Client: The target is UPF0102 protein CL816_08640 from Legionellales: MPSPRQDQGYYVEQQAKRFLKKKGFIYLSQHFQCRFGEIDLIMKDGDTLVFVEVRSRQLSSYSNALESISLNKQRKLIKAIHVYLHSHQLPHLTDCRIDIVGKDGSNKLYWIQNALEVQY

The starting nanobody, numbered sequentially along its chain, is: QVQLQESGGGLEQAGDSLRLSCAASGLTSGINYIGWFRQAPGKEREFVAYIILELGLTYYTNSVKGRFTISRDNAKNTVYLQMNSLKPEDTAVYYCARRGSLRLGGSGAPVYYWGQGTQVTVSS

The predicted pose of the binder on its target:
Amino acid sequence: MPSPRQDQGYYVEQQAKRFLKKKGFIYLSQHFQCRFGEIDLIMKDGDTLVFVEVRSRQLSSYSNALESISLNKQRKLIKAIHVYLHSHQLPHLTDCRIDIVGKDGSNKLYWIQNALEVQY
Amino acid sequence: QVQLQESGGGLEQAGDSLRLSCAASGLTSGINYIGWFRQAPGKEREFVAYIILELGLTYYTNSVKGRFTISRDNAKNTVYLQMNSLKPEDTAVYYCARRGSLRLGGSGAPVYYWGQGTQVTVSS
């Protein structure tokens, strides 16, 4: 059985998935894991592959979602994205981006498109 | 400033083995895809194999799977293509190539940086 915190994270992920589907995104996969890292949610926005980091942690009034993702977490996400693309034979032709969806302290969803740059 | 230098080509008999080397310089600190393509006379350049240096992941075209192995020497940033059970249809100029890194928001075909090529000829 998942812990209470894992249940909360799963719930927010389902909310994010429903929210993005209402925006016209196509669902592809969730909880992609490999030895280098993990990807919470994988969607498609038209021809663009969208990797979604889902945040369920409460934010202080002085922080933003970008500052709450450590550099180590970002590096792991980038590696997991390359593993995903490799596994699906996509690295040659696919536009992609990273979005963040989560909840703030008022329990409202926020969505940051193109939130992280994958350079190298 | 990416530089790729192939070596190890030559004449072989069918069934023999040959190892190609690609010395790579100017690699990025991120994720580097290094691979091999080949071009037979009168044909378009075709993909053979790649390795993702930082992750150790490899991929092969079907016609060489089980016969060719791509690998790396971590100390020298050198990529090898071990070609076993050579066939006359493996005759081609073999090119080492580096693919540009994944770019968010980018579009179009991947950018490749090419070596000069090395000839492999397999006689029956």
């Amino acid at each position: 059985m998942p812990s209470p915190r894992q249940d909360q994270g799963y719930y927010v992920e389902q909310q994010a998935k429903r929210f993005l589907k209402k925006k016209g995104f196509i669902y592809l996969s969730q909880h992609f894991q490999c030895r280098f890292g993990e990807i919470d949610l994988i969607m498609k926005d038209g021809d663009t592959l969208v990797f979604v980091e889902v945040r369920s942690r409460q934010l202080s009034s002085y922080s933003n979602a970008l500052e709450s993702i450590s550099l180590n977490k970002q590096r792991k996400l980038i590696k997991a994205i390359h593993v995903y693309l490799h596994s699906h034979q996509l690295p040659h032709l696919t536009d992609c981006r990273i979005d963040i969806v989560g909840k703030d302290g008022s329990n409202k969803l926020y969505w940051i498109q193109n939130a992280l740059e994958v350079q190298y | 400033q990416v530089q790729l230098q192939e070596s190890g080509g030559g004449l072989e008999q069918a069934g023999d083995s040959l190892r190609l080397s690609c010395a790579a310089s100017g690699l990025t600190s991120g994720i580097n895809y290094i691979g091999w393509f080949r071009q037979a006379p009168g044909k378009e350049r075709e993909f053979v194999a790649y390795i993702i240096l930082e992750l150790g992941l490899t991929y092969y075209t079907n016609s060489v799977k089980g016969r060719f192995t791509i690998s790396r020497d971590n100390a020298k940033n050198t990529v090898y293509l071990q070609m076993n059970s050579l066939k006359p249809e493996d005759t081609a100029v073999y090119y080492c190539a580096r693919r540009g890194s994944l770019r968010l928001g980018g579009s179009g075909a991947p950018v490749y940086y090419w070596g000069q090529g090395t000839q492999v000829t397999v006689s029956s």

Consultant: Every structure and binding effect here is a model's prediction, with no assay behind it.

Client: The first step is L57S, in the binder's CDR2, where leucine rests against target V83 and H86. Is the variant a weaker or stronger partner?

Consultant: Much weaker, by prediction, with no reliable pose. Serine is probably too small and polar to cover that patch of helix.

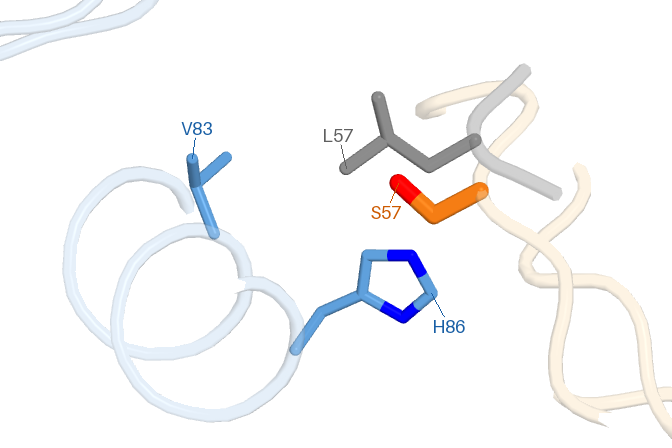
L57S beside target V83 and H86, with the old side chain gray, the new one orange and target residues blue. These views use one predicted model apiece and draw its polar contacts as dashes; the description keeps to bonds found in a majority of the models.

Client: Binder L55, also in CDR2, packs against target F36 and K79, and its backbone hydrogen-bonds to R35. Would L55Y be expected to raise or lower binding?

Consultant: Lower it sharply, most likely. No convincing complex emerges, perhaps because the ring is too bulky there.

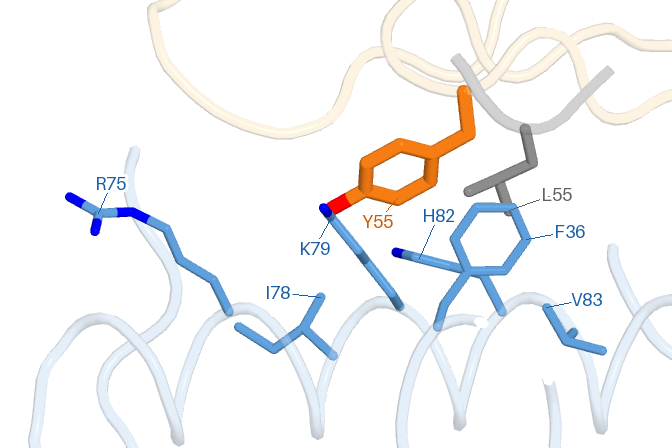
L55Y with target F36, R75, I78, K79, H82 and V83.

Client: What is the expected effect of L55N, at that same spot against target F36 and K79?

Consultant: Greatly diminished binding is expected, again without a settled pose. Asparagine is near leucine in size, so hydrophobic character seems to matter too. The starting design remains the running best.

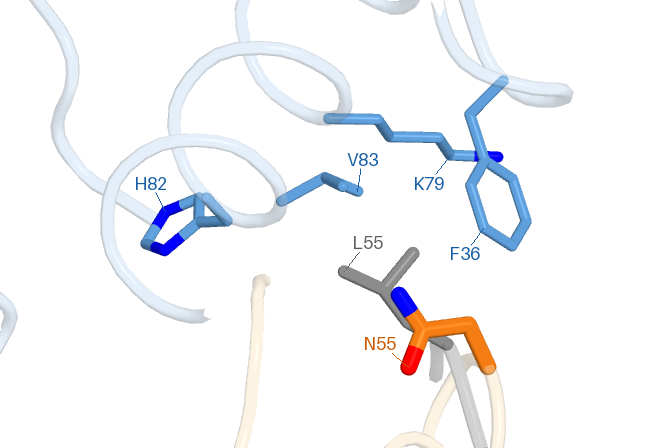
L55N, laid onto the earlier pose, with target F36, K79, H82 and V83.

Client: In CDR3, binder S101 leans on target Y120. Does S101G make a weaker or stronger partner?

Consultant: Stronger, the prediction suggests, and it becomes the running best. Glycine only grazes Y120, so the benefit may come from extra room or backbone freedom.

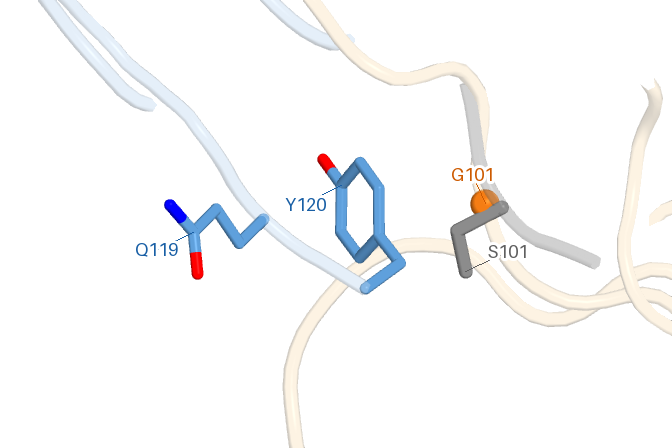
S101G near target Q119 and Y120.

Client: Next come Y50I and E54L in CDR2, with G101I. Y50 hydrogen-bonds to and packs against target H86, E54 has no stable contact, and G101 brushes target Y120. Would binding rise or fall?

Consultant: Fall steeply, in the model, with no trustworthy pose. Losing tyrosine's hydroxyl or crowding position 101 could explain it, but the changes cannot be separated.

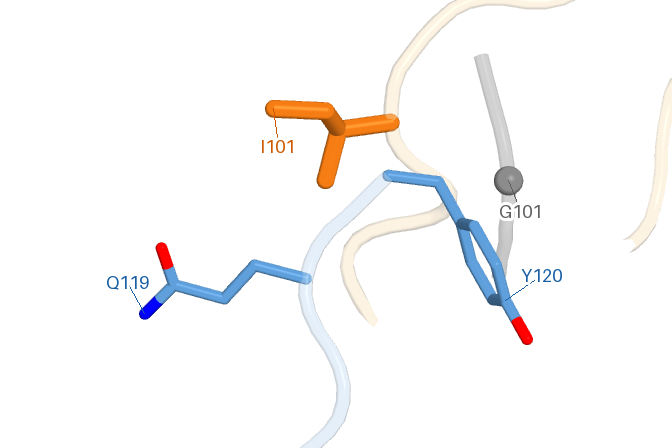
G101I, laid onto the earlier pose, near target Q119 and Y120.

Client: Binder S29, in CDR1, has no lasting hold on the target. What should I expect from S29F?

Consultant: Essentially no effect on predicted binding, so the running best stands. The ring meets target R75, but binder L55 loses its backbone hydrogen bond to R35, possibly cancelling any gain.

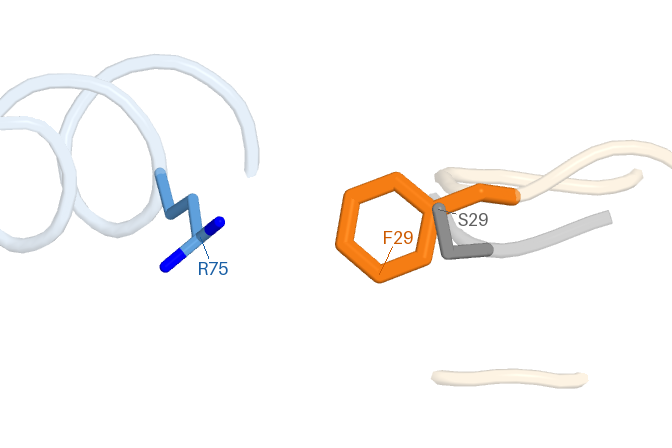
S29F beside target R75.

Client: Now G100S, L102I and V111P, all in CDR3. G100 grazes target Y120, L102 sits against target H82, L85 and C96, and V111 makes no regular contact. Weaker or stronger?

Consultant: Stronger, as modelled, and all three carry forward. I102 keeps those neighbours and adds a backbone hydrogen bond to H82, while S100 and P111 have no persistent contacts. Branched isoleucine and rigid proline may steady the loop, though neither is tested alone.

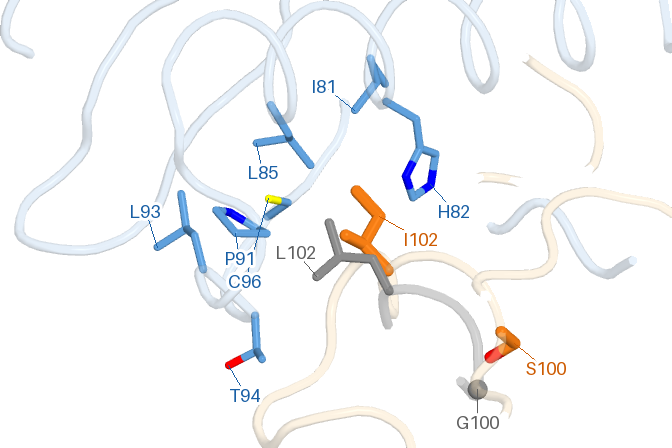
L102I and G100S with target I81, H82, L85, P91, L93, T94 and C96.

Client: Take I31V in CDR1, with G105K and G108P in CDR3. I31 touches target H82, G105 pairs backbone to backbone with target C96, and G108 skims target D95. Would these raise or lower predicted binding?

Consultant: Raise it, most likely, giving a new running best. V31 keeps H82, and P108 has no steady partner. K105 retains the backbone pairing and lies against target T48 and D95, where a positive charge plausibly suits the aspartate.

Binder I52 now reaches target H86. I102 trades target L85 for I81 and moves its backbone bond from H82 to Q119, while L104 leaves C96. The credit belongs to the set.

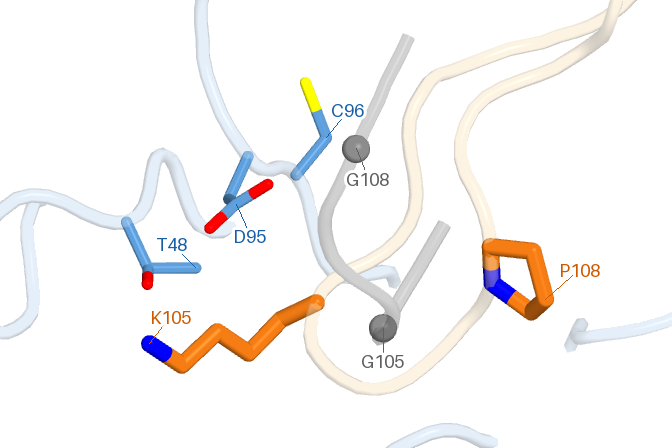
G105K and G108P, with the old binder laid onto the new pose, beside target T48, D95 and C96.

Client: What is expected from E54F, Y59R and S100L? The old residues only brush the target: E54 at F36, Y59 at H86, and S100 at H92 and Y120.

Consultant: Far weaker binding is expected, despite new contacts. F54 packs against target F36 and K79, R59 meets Q89 and hydrogen-bonds to the H86 backbone, and L100 grazes Q119. However, binder Y33 loses target P91 and binder I52 loses H86, so the additions may unseat existing packing.

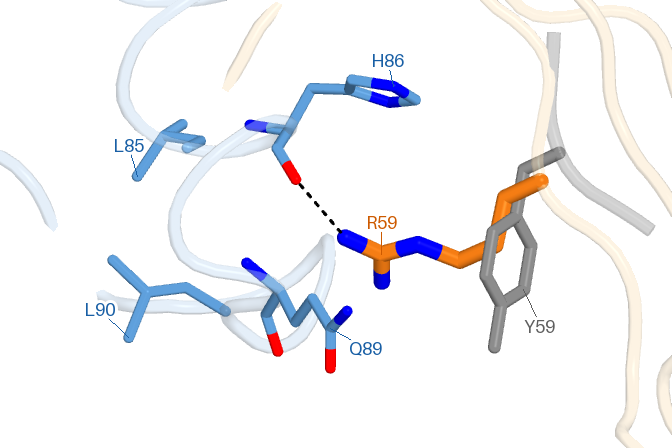
Y59R with target L85, H86, Q89 and L90.

Client: Consider S29N, Y50A and S100T. S29 and S100 lightly touch target Y120, and S100 also H92. Y50 hydrogen-bonds to target H86 and covers it and P91. Weaker or stronger?

Consultant: Weaker, by prediction. N29 and A50 make no stable contact, T100 just skims Y120, and binder Y33 loses its hydrogen bond to target H82. Removing the Y50 ring is a plausible cause, though not isolated.

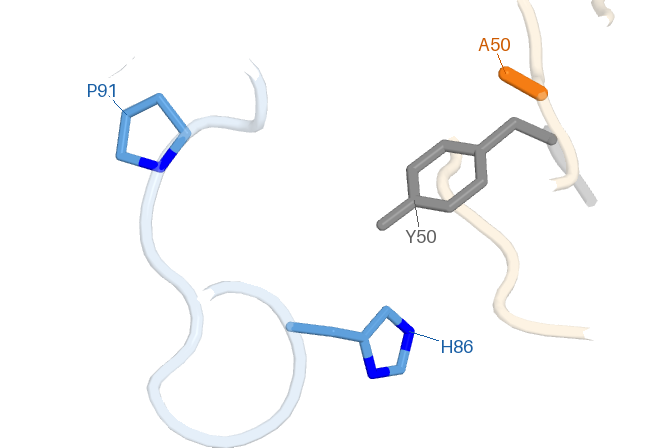
Y50A beside target H86 and P91.

Client: V31I, G101S and I102L restore three starting residues. V31 touches target H82, and the G101 backbone bonds to target H92. I102 nestles among target I78, I81, H82 and C96, with a backbone bond to Q119. Would binding rise or fall?

Consultant: Fall a long way, the model suggests. I31 keeps H82, but both backbone bonds vanish, and L102 exchanges I78 and C96 for V118. The loop's fit seems to depend on precise side-chain shape.

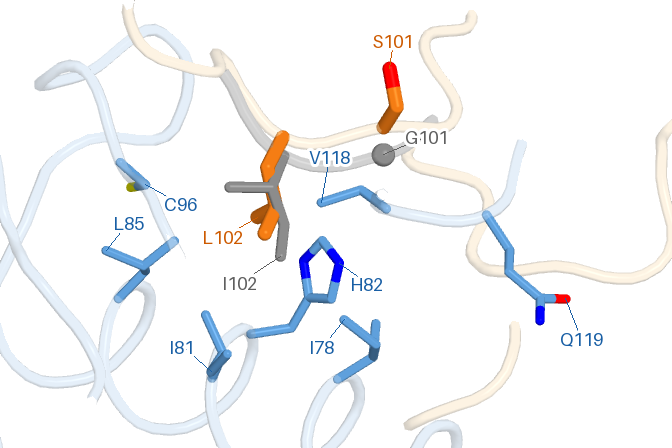
I102L and G101S with target I78, I81, H82, L85, C96, V118 and Q119.

Client: What is the expected effect of S100N alone, where serine faintly contacts target H92 and Y120?

Consultant: Markedly diminished binding is expected. N100 packs against Y120 and hydrogen-bonds to its backbone, but binder I102 loses target I81 and its Q119 bond, and binder I52 loses H86. The new attachment may pull CDR3 out of place.

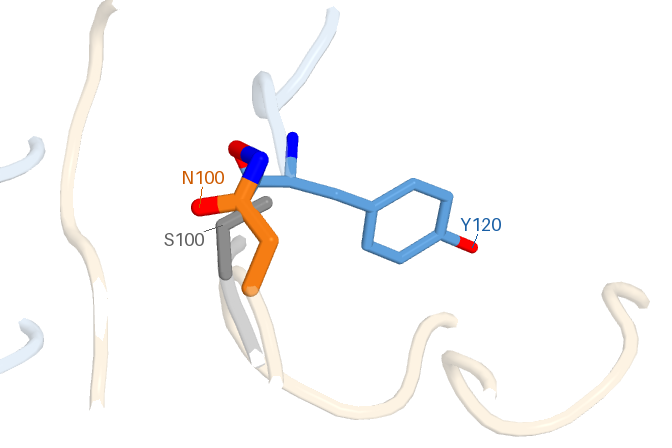
S100N beside target Y120.

Client: Now V31F, R99S and R103S. V31 rests on target H82, and R99 on target H92. R103 packs against target H92 and T94, bonds to the H92 and C96 backbones, and forms a salt bridge with D95. Weaker or stronger?

Consultant: Far weaker, as computed, with no dependable pose. Serine lacks arginine's reach and charge, which probably matters, although F31 could also crowd H82.

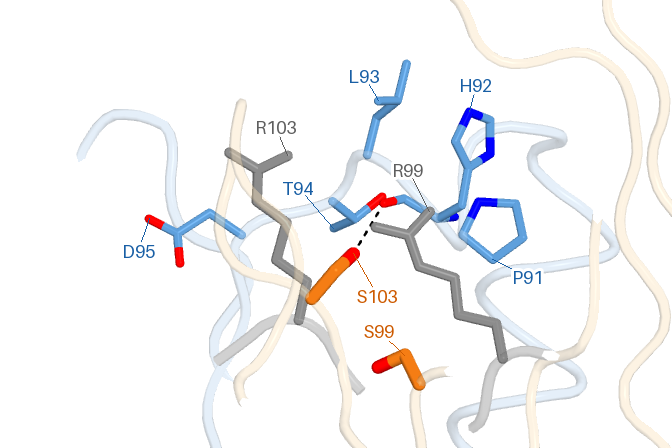
R103S and R99S with target P91, H92, L93, T94 and D95.

Client: Would L57I, R99Y and L104I raise or lower binding? L57 covers target V83 and H86, R99 meets target H92, and CDR3's L104 lies along target E117 and Q119.

Consultant: Lower it, the prediction indicates. I57 keeps only H86, Y99 has no firm contact, and I104 shifts to C96 and V118 with a backbone bond to Y120. Binder Y50 and I52 also stop packing against H86, so looser coverage of the helix may be responsible.

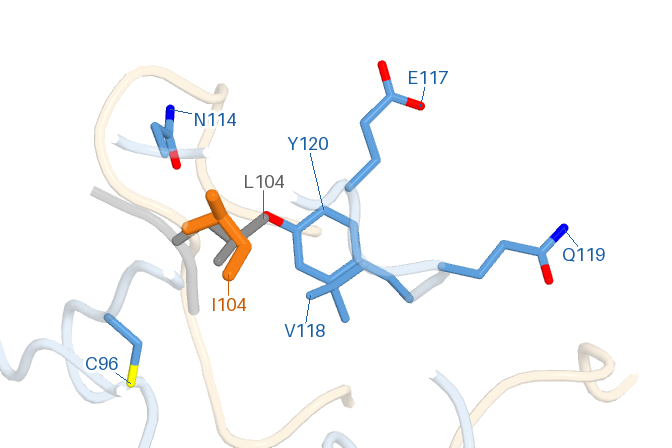
L104I with target C96, N114, E117, V118, Q119 and Y120.

Client: What should I expect from G30Y and Y33R in CDR1, with L55H? G30 grazes target Y120. Y33 hydrogen-bonds to target H82 and packs against it, P91 and H92. L55 still holds target R35, F36 and K79.

Consultant: Much poorer binding is expected, with no credible pose. Histidine's polarity may suit position 55 badly, and arginine cannot mimic Y33's ring, but no single change can be blamed.

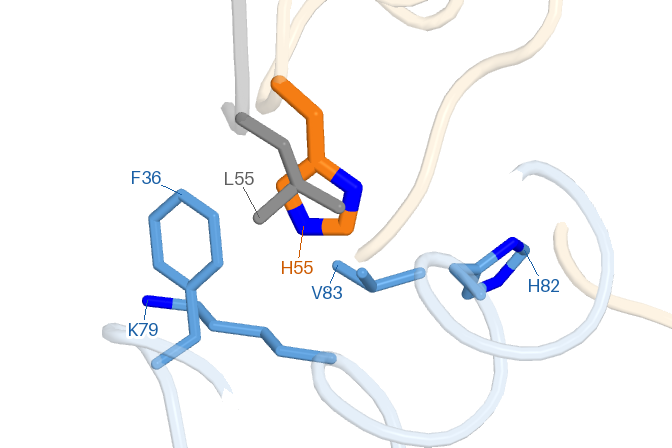
L55H with target F36, K79, H82 and V83.

Client: Which design comes out best overall?

Consultant: The one combining I31V, G100S, S101G, L102I, G105K, G108P and V111P. It has a confidently modelled interface and far better predicted binding than the start: QVQLQESGGGLEQAGDSLRLSCAASGLTSGVNYIGWFRQAPGKEREFVAYIILELGLTYYTNSVKGRFTISRDNAKNTVYLQMNSLKPEDTAVYYCARRSGIRLKGSPAPPYYWGQGTQVTVSS

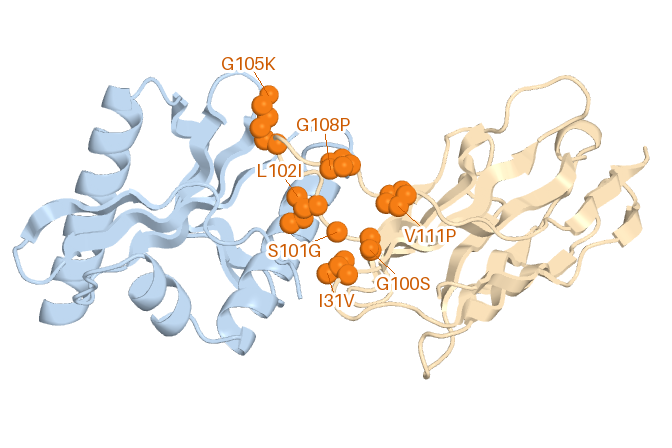
The final complex, with the target pale blue, the binder pale orange and changed side chains as orange spheres.

Client: So what does this target want from a binder?

Consultant: The predictions favor covering the target helix from I78 to H86, with binder tyrosines at 33 and 50 hydrogen-bonding to H82 and H86, leucines at 55 and 57, and hydrophobic support from V31 and I52. In CDR3, they favor glycine at 101, isoleucine at 102 tucked between the helix and target C96, and arginine at 99 against target H92. Positive residues at 103 and 105 sit by target D95 while their backbones pair with C96. Many of these preferences rest on grouped changes.

They disfavor polar or bulky replacements at 55, serine at 57, residues larger than serine at 100, and extra contacts that cost existing ones.